The target is a DUF1203 domain-containing protein from Pseudomonadota.

Target sequence: MDVINLLPEALRIRLISLRAFDASGEMIDADLAEGEALAPLIERFLANPDVAYLHAHYAKYGCYAARIERA

Starting nanobody, numbered sequentially rather than by an antibody scheme: QVQLVESGGGLVQAGDSLRLSCAASGRTDSITIMAWFRQAPGKEREFVAAINLKRGIIYYADSVRGRFTISKDNAKNTVNLRMNSLKSEDTAIYYCAAADSWEGFAVLNPDEYDYWGQGTQVTVSS

The two are predicted to dock like this:
């Protein structure tokens, strides 16, 4: 990801794929969200005690955006 | 009305560890997100890590995943960034940032942050 990292790309990649993983690294849930829906989805996934971390990717290009964890 | 002060920067060697701190003062009870960004010479400012102080959710950029840890000091309005296994690519000015409210996905975008510190230099040699 780049330009702000790539002006046309930044405008087009607002849809985020979230994948939830257990402590062993197996994916146990996944969904898509954008805008205001993303924060509630993150919270819903992290409310599941089997989930150890999330990976967020920009849906169109699959580029990794962030790792997300409980504090 | 919120001031952020970074500390802990310095010159270290590759493989070393360093701990940055960001102290928030002023009207800090409205702050929901604190984050670290960095800017290397000739590059644009990039997201490093963030913590949602209200919900306890932590975000890491891929480039620092597994090496850096963000945490909050509950006794203070201070957020820390522990940086392990430092590489020359980590050389940058590190900025603390904070936002009063968070709606939607804001953590990666510097334009969504209301308050910024002056920055602290981290230099990782060879």
């Amino acid at each position: 990801m780049d330009v702000i990292n790539l002006l046309p790309e930044a405008l087009r990649i607002r849809l985020i794929s979230l994948r939830a993983f257990d402590a062993s690294g197996e994916m146990i849930d996944a969904d898509l969200a954008e805008g205001e829906a993303l924060a509630p989805l993150i919270e819903r996934f992290l409310a599941n005690p089997d989930v150890a971390y999330l990976h967020a990717h920009y849906a169109k290009y699959g580029c990794y955006a962030a790792r997300i964890e409980r504090a | 009305q919120v001031q952020l002060v970074e500390s802990g920067g310095g010159l270290v060697q590759a493989g070393d560890s360093l701990r940055l701190s960001c102290a928030a003062s002023g009207r800090t009870d409205s702050i929901t997100i604190m984050a670290w960004f960095r800017q290397a010479p000739g590059k644009e400012r990039e997201f490093v890590a963030a913590i949602n102080l209200k919900r306890g959710i932590i975000y890491y950029a891929d480039s620092v995943r597994g090496r850096f840890t963000i945490s909050k000091d509950n006794a203070k309005n201070t957020v820390n960034l522990r940086m392990n296994s430092l590489k020359s690519e980590d050389t940058a000015i590190y900025y603390c940032a904070a936002a009063d409210s968070w709606e939607g996905f804001a953590v990666l975008n510097p334009d969504e942050y209301d308050y910024w510190g002056q920055g602290t230099q981290v230099t990782v040699s060879s």

All structures and binding outcomes here come from computation, not from measurement.

Does R55N/Y59D/L108I compromise recognition of the target? Yes, predicted recognition falls far below that of the starting design, which remains the template, the best design so far. In the template's CDR2, Arg55 forms a salt bridge with target Glu43 and Tyr59 rests against target Ile68, while Leu108 in CDR3 only grazes the target. The variant has no reliable pose. Losing the positive charge or putting an acid beside Ile68 could each be costly, but the three changes cannot be separated.

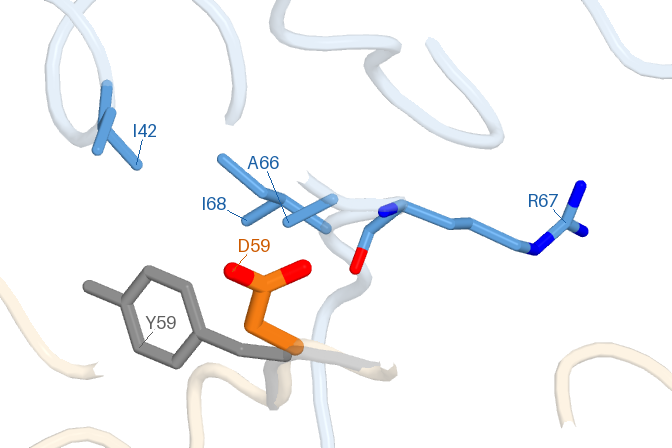
Y59D laid onto the template's pose, with the old side chain gray, the new one orange, and target Ile42, Ala66, Arg67 and Ile68 blue. Here and below, any dashes link polar atoms that lie close in one sampled model; only those that persist from model to model count as bonds in the text.

True or false: with I58L, the binder no longer binds as well as the template. False; it is predicted to bind about as well, and Ile58 stays. Leucine keeps this CDR2 position's backbone hydrogen bond to target Glu69 and its contact with Ala71, and also lies against Glu69 and Arg70. The extra contact brings no evident gain.

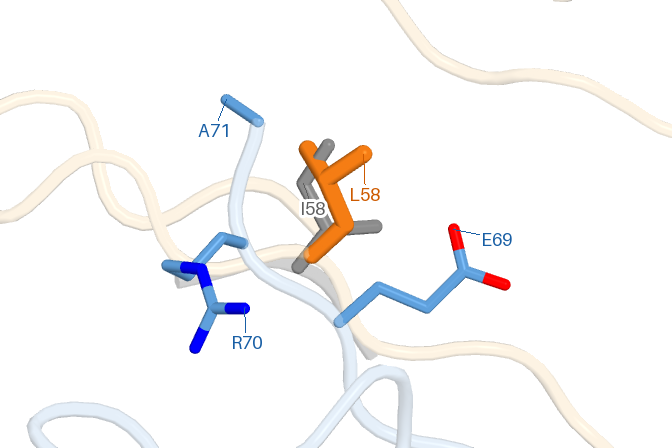
I58L beside target Glu69, Arg70 and Ala71.

How does R55K rate as a change to binding? Beneficial, by prediction, and this design becomes the template. Lysine preserves both the salt bridge and the close contact with Glu43 on the target's helix. Elsewhere, binder Phe105 gains a contact with target Ala56. Either basic residue suits the acid, and the contacts do not clearly explain lysine's advantage.

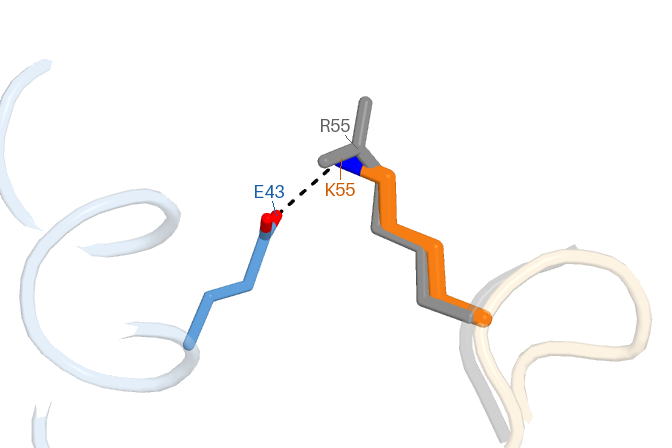
R55K with target Glu43.

Does N109E weaken recognition? Yes, predicted recognition is worse, so Asn109 is kept. This CDR3 asparagine has no consistent contact with the target, and glutamate merely brushes target Tyr58. A charge near the interface with no partner may be a liability, though so slight a contact explains little.

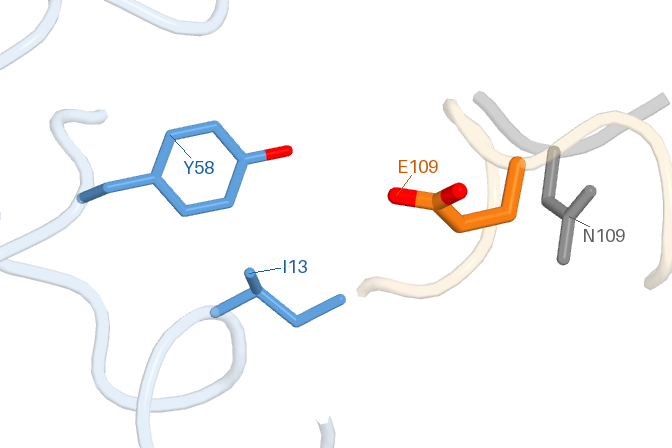
N109E with target Ile13 and Tyr58.

True or false: I58D leaves the binder less able to bind than the template. True; predicted binding is far poorer, and the change is dropped. Ile58 hydrogen-bonds through its backbone to target Glu69 and touches Ala71, whereas the aspartate variant finds no dependable pose. Aspartate is a poor strand former and brings a negative charge near Glu69, which may be why it fails where leucine is tolerated.

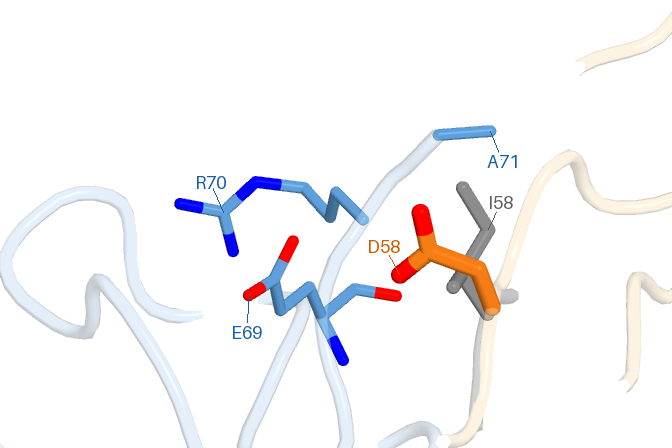
I58D laid onto the template's pose, near target Glu69, Arg70 and Ala71.

How should I58Q/F105G/L108N be rated? Very harmful, according to the prediction, so the template stands. Three hydrophobic side chains go at once: Ile58 beside target Ala71, Phe105 against target Leu38 and Ala56, and Leu108 at the fringe of target Tyr64 and Ala66. No convincing complex is modelled. Stripping nonpolar surface from both loops is a plausible cause, but no single change can be blamed.

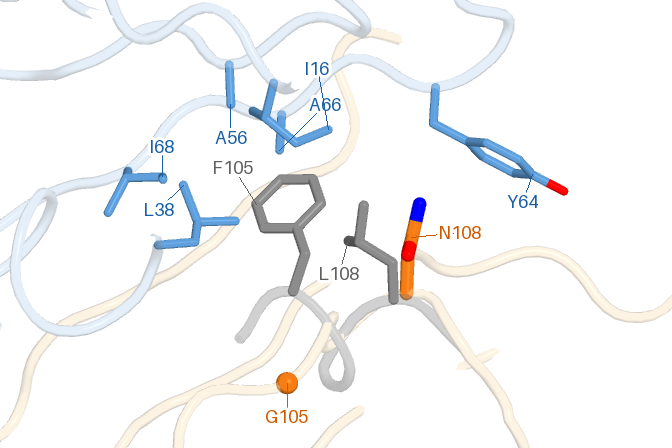
F105G and L108N laid onto the template's pose, among target Ile16, Leu38, Ala56, Tyr64, Ala66 and Ile68.

Is recognition compromised by G56A? No, predicted recognition is essentially unaffected, and Gly56 remains. This CDR2 residue meets target Ala71 through a hydrogen bond between the two backbones. Alanine makes the same bond, and its methyl group adds no contact.

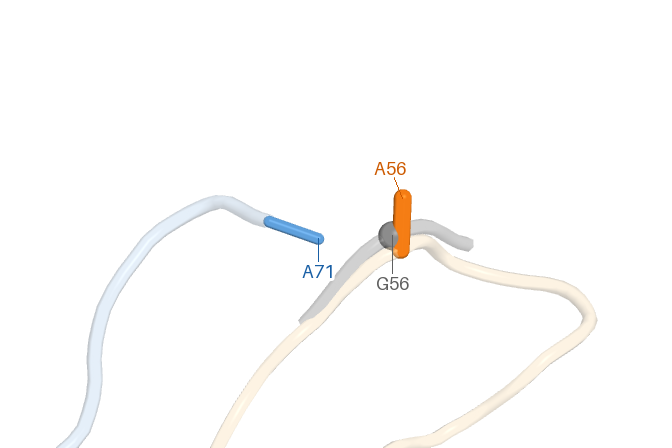
G56A next to target Ala71.

True or false: with S101K, the binder falls short of the template. False; its computed binding is about the same, and Ser101 is retained. Neither serine nor lysine at this CDR3 position makes a lasting contact, so the added charge presumably has nothing on the target to act on.

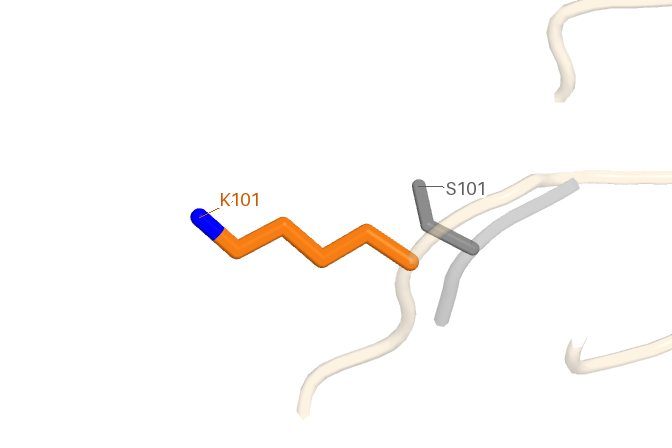
S101K, with no target residue near enough to be drawn.

Rate E103D/G104R/F105V as a change to binding. Harmful, the prediction suggests, and it is not adopted. In CDR3, Asp103 escapes the closeness of Glu103 to the like-charged target Glu36, but Arg104 loses glycine's light touch on target Gly35, Leu38 and Ala39. Val105 contacts those three residues and Glu36, giving up phenylalanine's reach to target Ala56. Any relief from repulsion seems outweighed, though by which change is unclear.

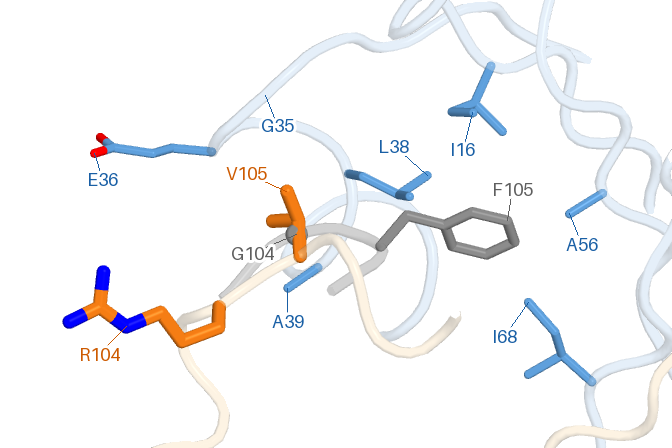
F105V and G104R among target Ile16, Gly35, Glu36, Leu38, Ala39, Ala56 and Ile68.

Does G104P/F105A/L108F impair recognition? No, predicted recognition improves greatly, and this design becomes the template. Where Gly104 only skims the surface, proline nestles against target Leu38, Ala39 and Ile42, and its backbone hydrogen-bonds to target Tyr58. The small Ala105 touches target Gly35, leaving Leu38 to the proline. Phe108 replaces leucine's marginal contacts with packing against target Tyr58, Tyr61, Tyr64 and Ala66. Binder Tyr59 also gains target Ile42, and binder Val107 gains target Tyr58.

Proline may stiffen the loop while covering a hydrophobic patch, and an aromatic ring suits a cluster of tyrosines. The credit belongs to the three changes together.

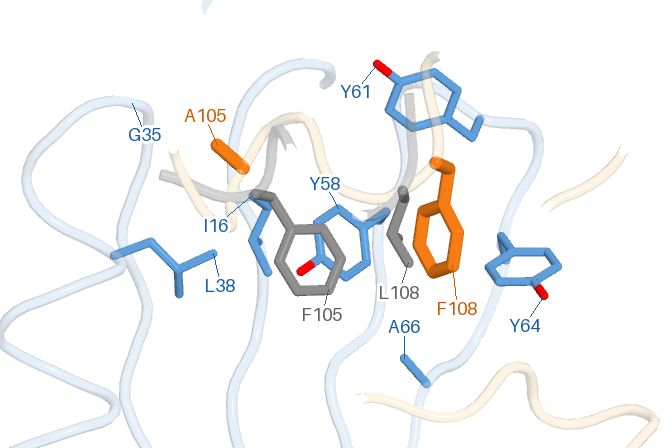
F105A and L108F with target Ile16, Gly35, Leu38, Tyr58, Tyr61, Tyr64 and Ala66.

True or false: G56L makes the binder less effective than the template. False; modelled binding is about level, and glycine stays. Leucine keeps the backbone bond to target Ala71 and adds nothing. Even this larger side chain appears to lie clear of the target.

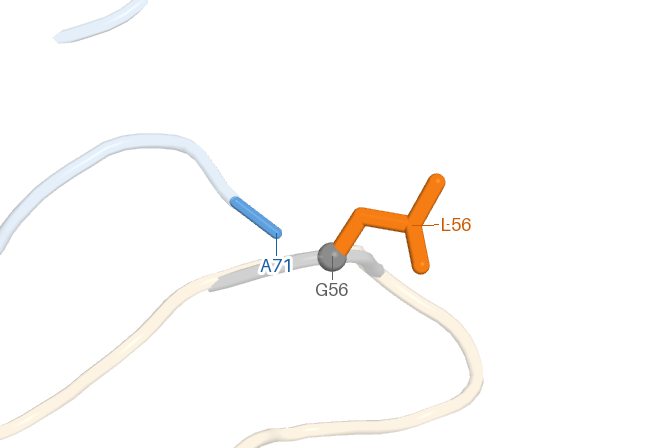
G56L next to target Ala71.

How does I57S/I58Y/Y59W rate? Severely harmful, by prediction, and it is discarded. In the template, Ile57 lies against target Ile42 and Leu46, Ile58 pairs with the backbone of target Glu69, and Tyr59 touches target Ile42 and Ile68. The variant yields no trustworthy pose. A small polar residue followed by two enlarged ones probably fits this hydrophobic stretch badly, although their separate effects are unknown.

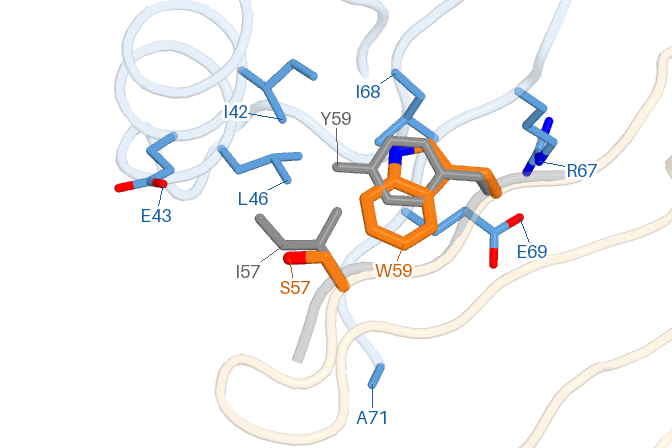
Y59W and I57S laid onto the template's pose, with target Ile42, Glu43, Leu46, Arg67, Ile68, Glu69 and Ala71.

Does G56D compromise recognition? No, it is predicted to make little difference, and the template is unchanged. The backbone bond to target Ala71 survives. Aspartate is tolerated here, unlike at binder position 58, presumably because this side chain stays out of the interface.

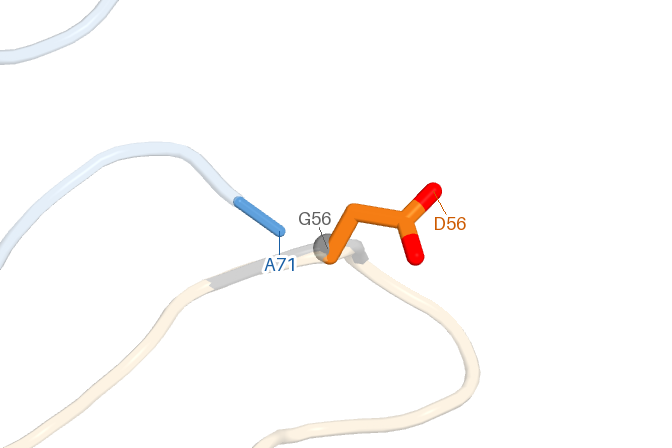
G56D next to target Ala71.

True or false: with I58H, the binder no longer matches the template. True; it is expected to bind far less well, so Ile58 stays. With no reliable pose, neither the bond to target Glu69 nor the contact with Ala71 can be confirmed. Only leucine has substituted successfully, which suggests that this position needs an aliphatic side chain even though its hydrogen bond uses the backbone.

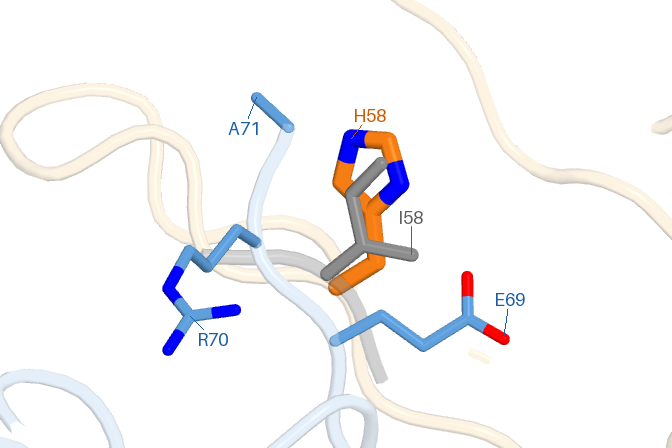
I58H beside target Glu69, Arg70 and Ala71.

Rate I57M for its effect on binding. Strongly harmful in the prediction, and it is rejected. Ile57 fits against Ile42 and Leu46 on the target's helix, while the methionine variant cannot be placed with confidence. Hydrophobicity alone is apparently insufficient, and isoleucine's particular branched shape may matter.

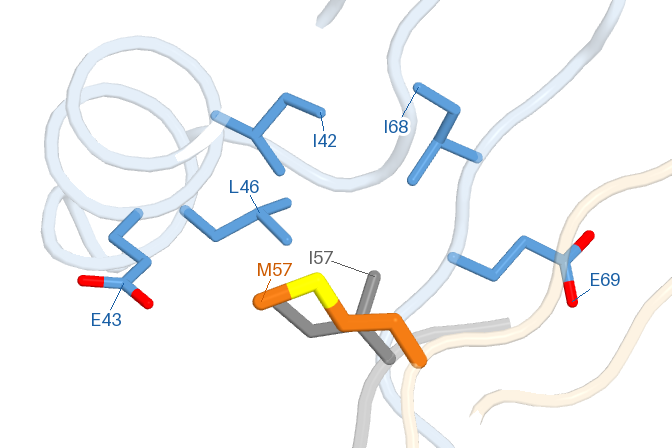
I57M with target Ile42, Glu43, Leu46, Ile68 and Glu69.

Does V107L harm recognition? No, predicted recognition improves, and this design becomes the template. Both residues lie against target Tyr58 from CDR3, and binder Tyr59 loses its contact with target Ile42. The longer leucine may cover the tyrosine ring better, but no new partner accounts for the gain.

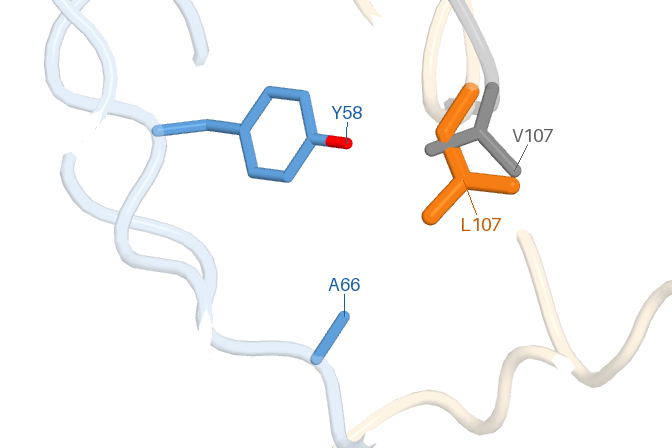
V107L with target Tyr58 and Ala66.

True or false: G56E puts the binder behind the template. False; predicted binding is much the same, and Gly56 is kept. Glutamate preserves the backbone bond to target Ala71, as alanine, leucine and aspartate do. Size and negative charge both seem unimportant here.

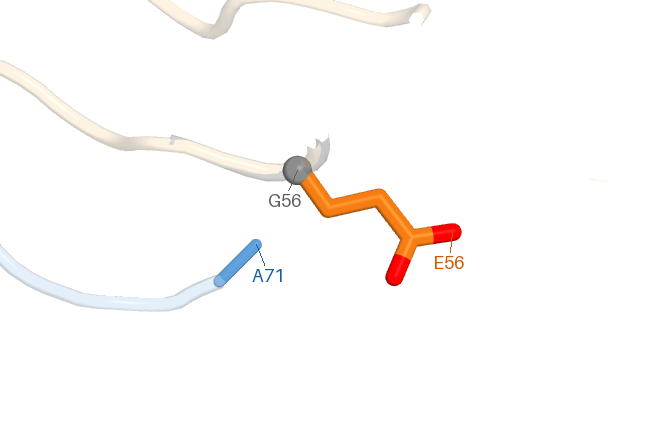
G56E next to target Ala71.

How should P104Y/A105D/L107V be rated? Very harmful, by prediction, so the template holds. Tyr104 still covers target Leu38, Ala39 and Ile42 and reaches Ile68, but lacks proline's backbone bond to target Tyr58. Asp105 trades Gly35 for a faint touch on that tyrosine, and Val107 loses hold of it. Binder Ile57 also parts from target Ile42, binder Phe108 from target Tyr61, and framework Arg65 loses a hydrogen bond to target His55.

The scattered losses suggest that the whole binder sits less snugly. Returning to Val107 undoes an earlier gain, but the shares of the other two changes are unknown.

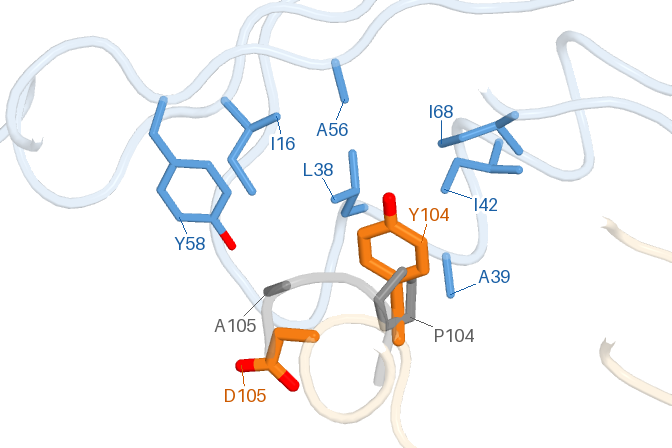
P104Y and A105D among target Ile16, Leu38, Ala39, Ile42, Ala56, Tyr58 and Ile68.

Does I57V/Y59H/P104E compromise recognition? Yes, predicted recognition is far worse, and the design is set aside. It shortens Ile57 beside target Ile42 and Leu46, changes the ring that meets target Ile68, and puts an acid where Pro104 covers target Leu38, Ala39 and Ile42. No credible pose emerges. Each change could weaken hydrophobic packing, and none is tested alone.

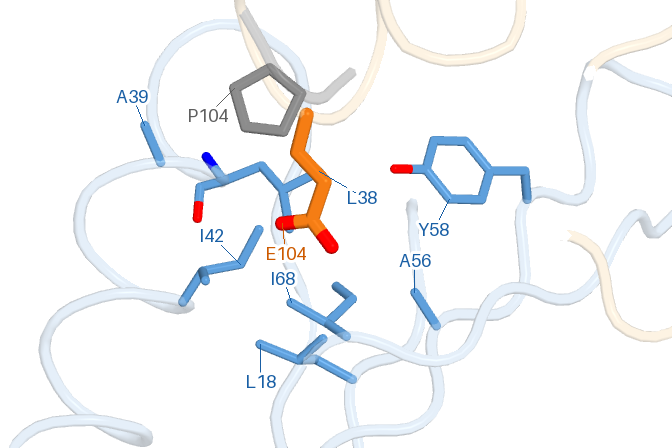
P104E laid onto the template's pose, with target Leu18, Leu38, Ala39, Ile42, Ala56, Tyr58 and Ile68.

The best design overall carries R55K/G104P/F105A/V107L/L108F and is predicted to bind far better than the start, with a confidently modelled interface.

Final sequence: QVQLVESGGGLVQAGDSLRLSCAASGRTDSITIMAWFRQAPGKEREFVAAINLKKGIIYYADSVRGRFTISKDNAKNTVNLRMNSLKSEDTAIYYCAAADSWEPAALFNPDEYDYWGQGTQVTVSS

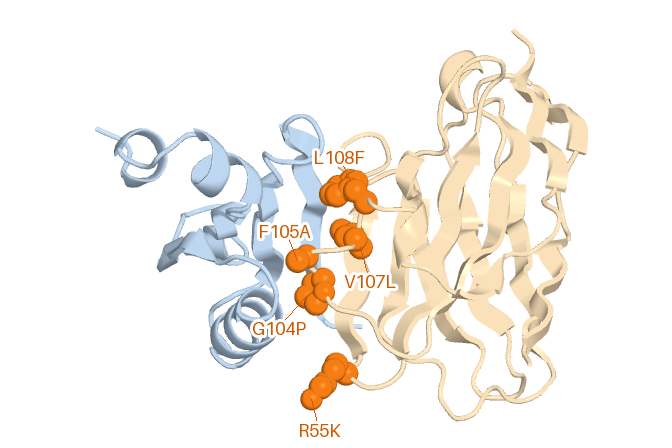
The final complex, with the target pale blue, the binder pale orange, and side chains that differ from the start as orange spheres.

The predictions favor a binder that pairs with the target's last strand through backbone hydrogen bonds, from binder Gly56, Ile58, Tyr60 and Asp62 to target Ala71, Glu69, Arg67 and Ala65, respectively. In CDR2, they favor lysine at 55 for target Glu43, isoleucine at 57 for Ile42 and Leu46, and isoleucine or leucine at 58. Tyr59, against target Ile68, is present in every well-performing design but is never changed alone.

In CDR3, they favor Pro104, Ala105 and Phe108 as a set, with proline on the hydrophobic helix face and phenylalanine among the target's tyrosines, plus leucine at 107 against target Tyr58. Binder positions 56 and 101 tolerate the changes tried, without benefit. The predictions argue against methionine at 57, aspartate or histidine at 58, glutamate at 109, and combinations that put polar or charged residues in place of the hydrophobic contacts of either loop.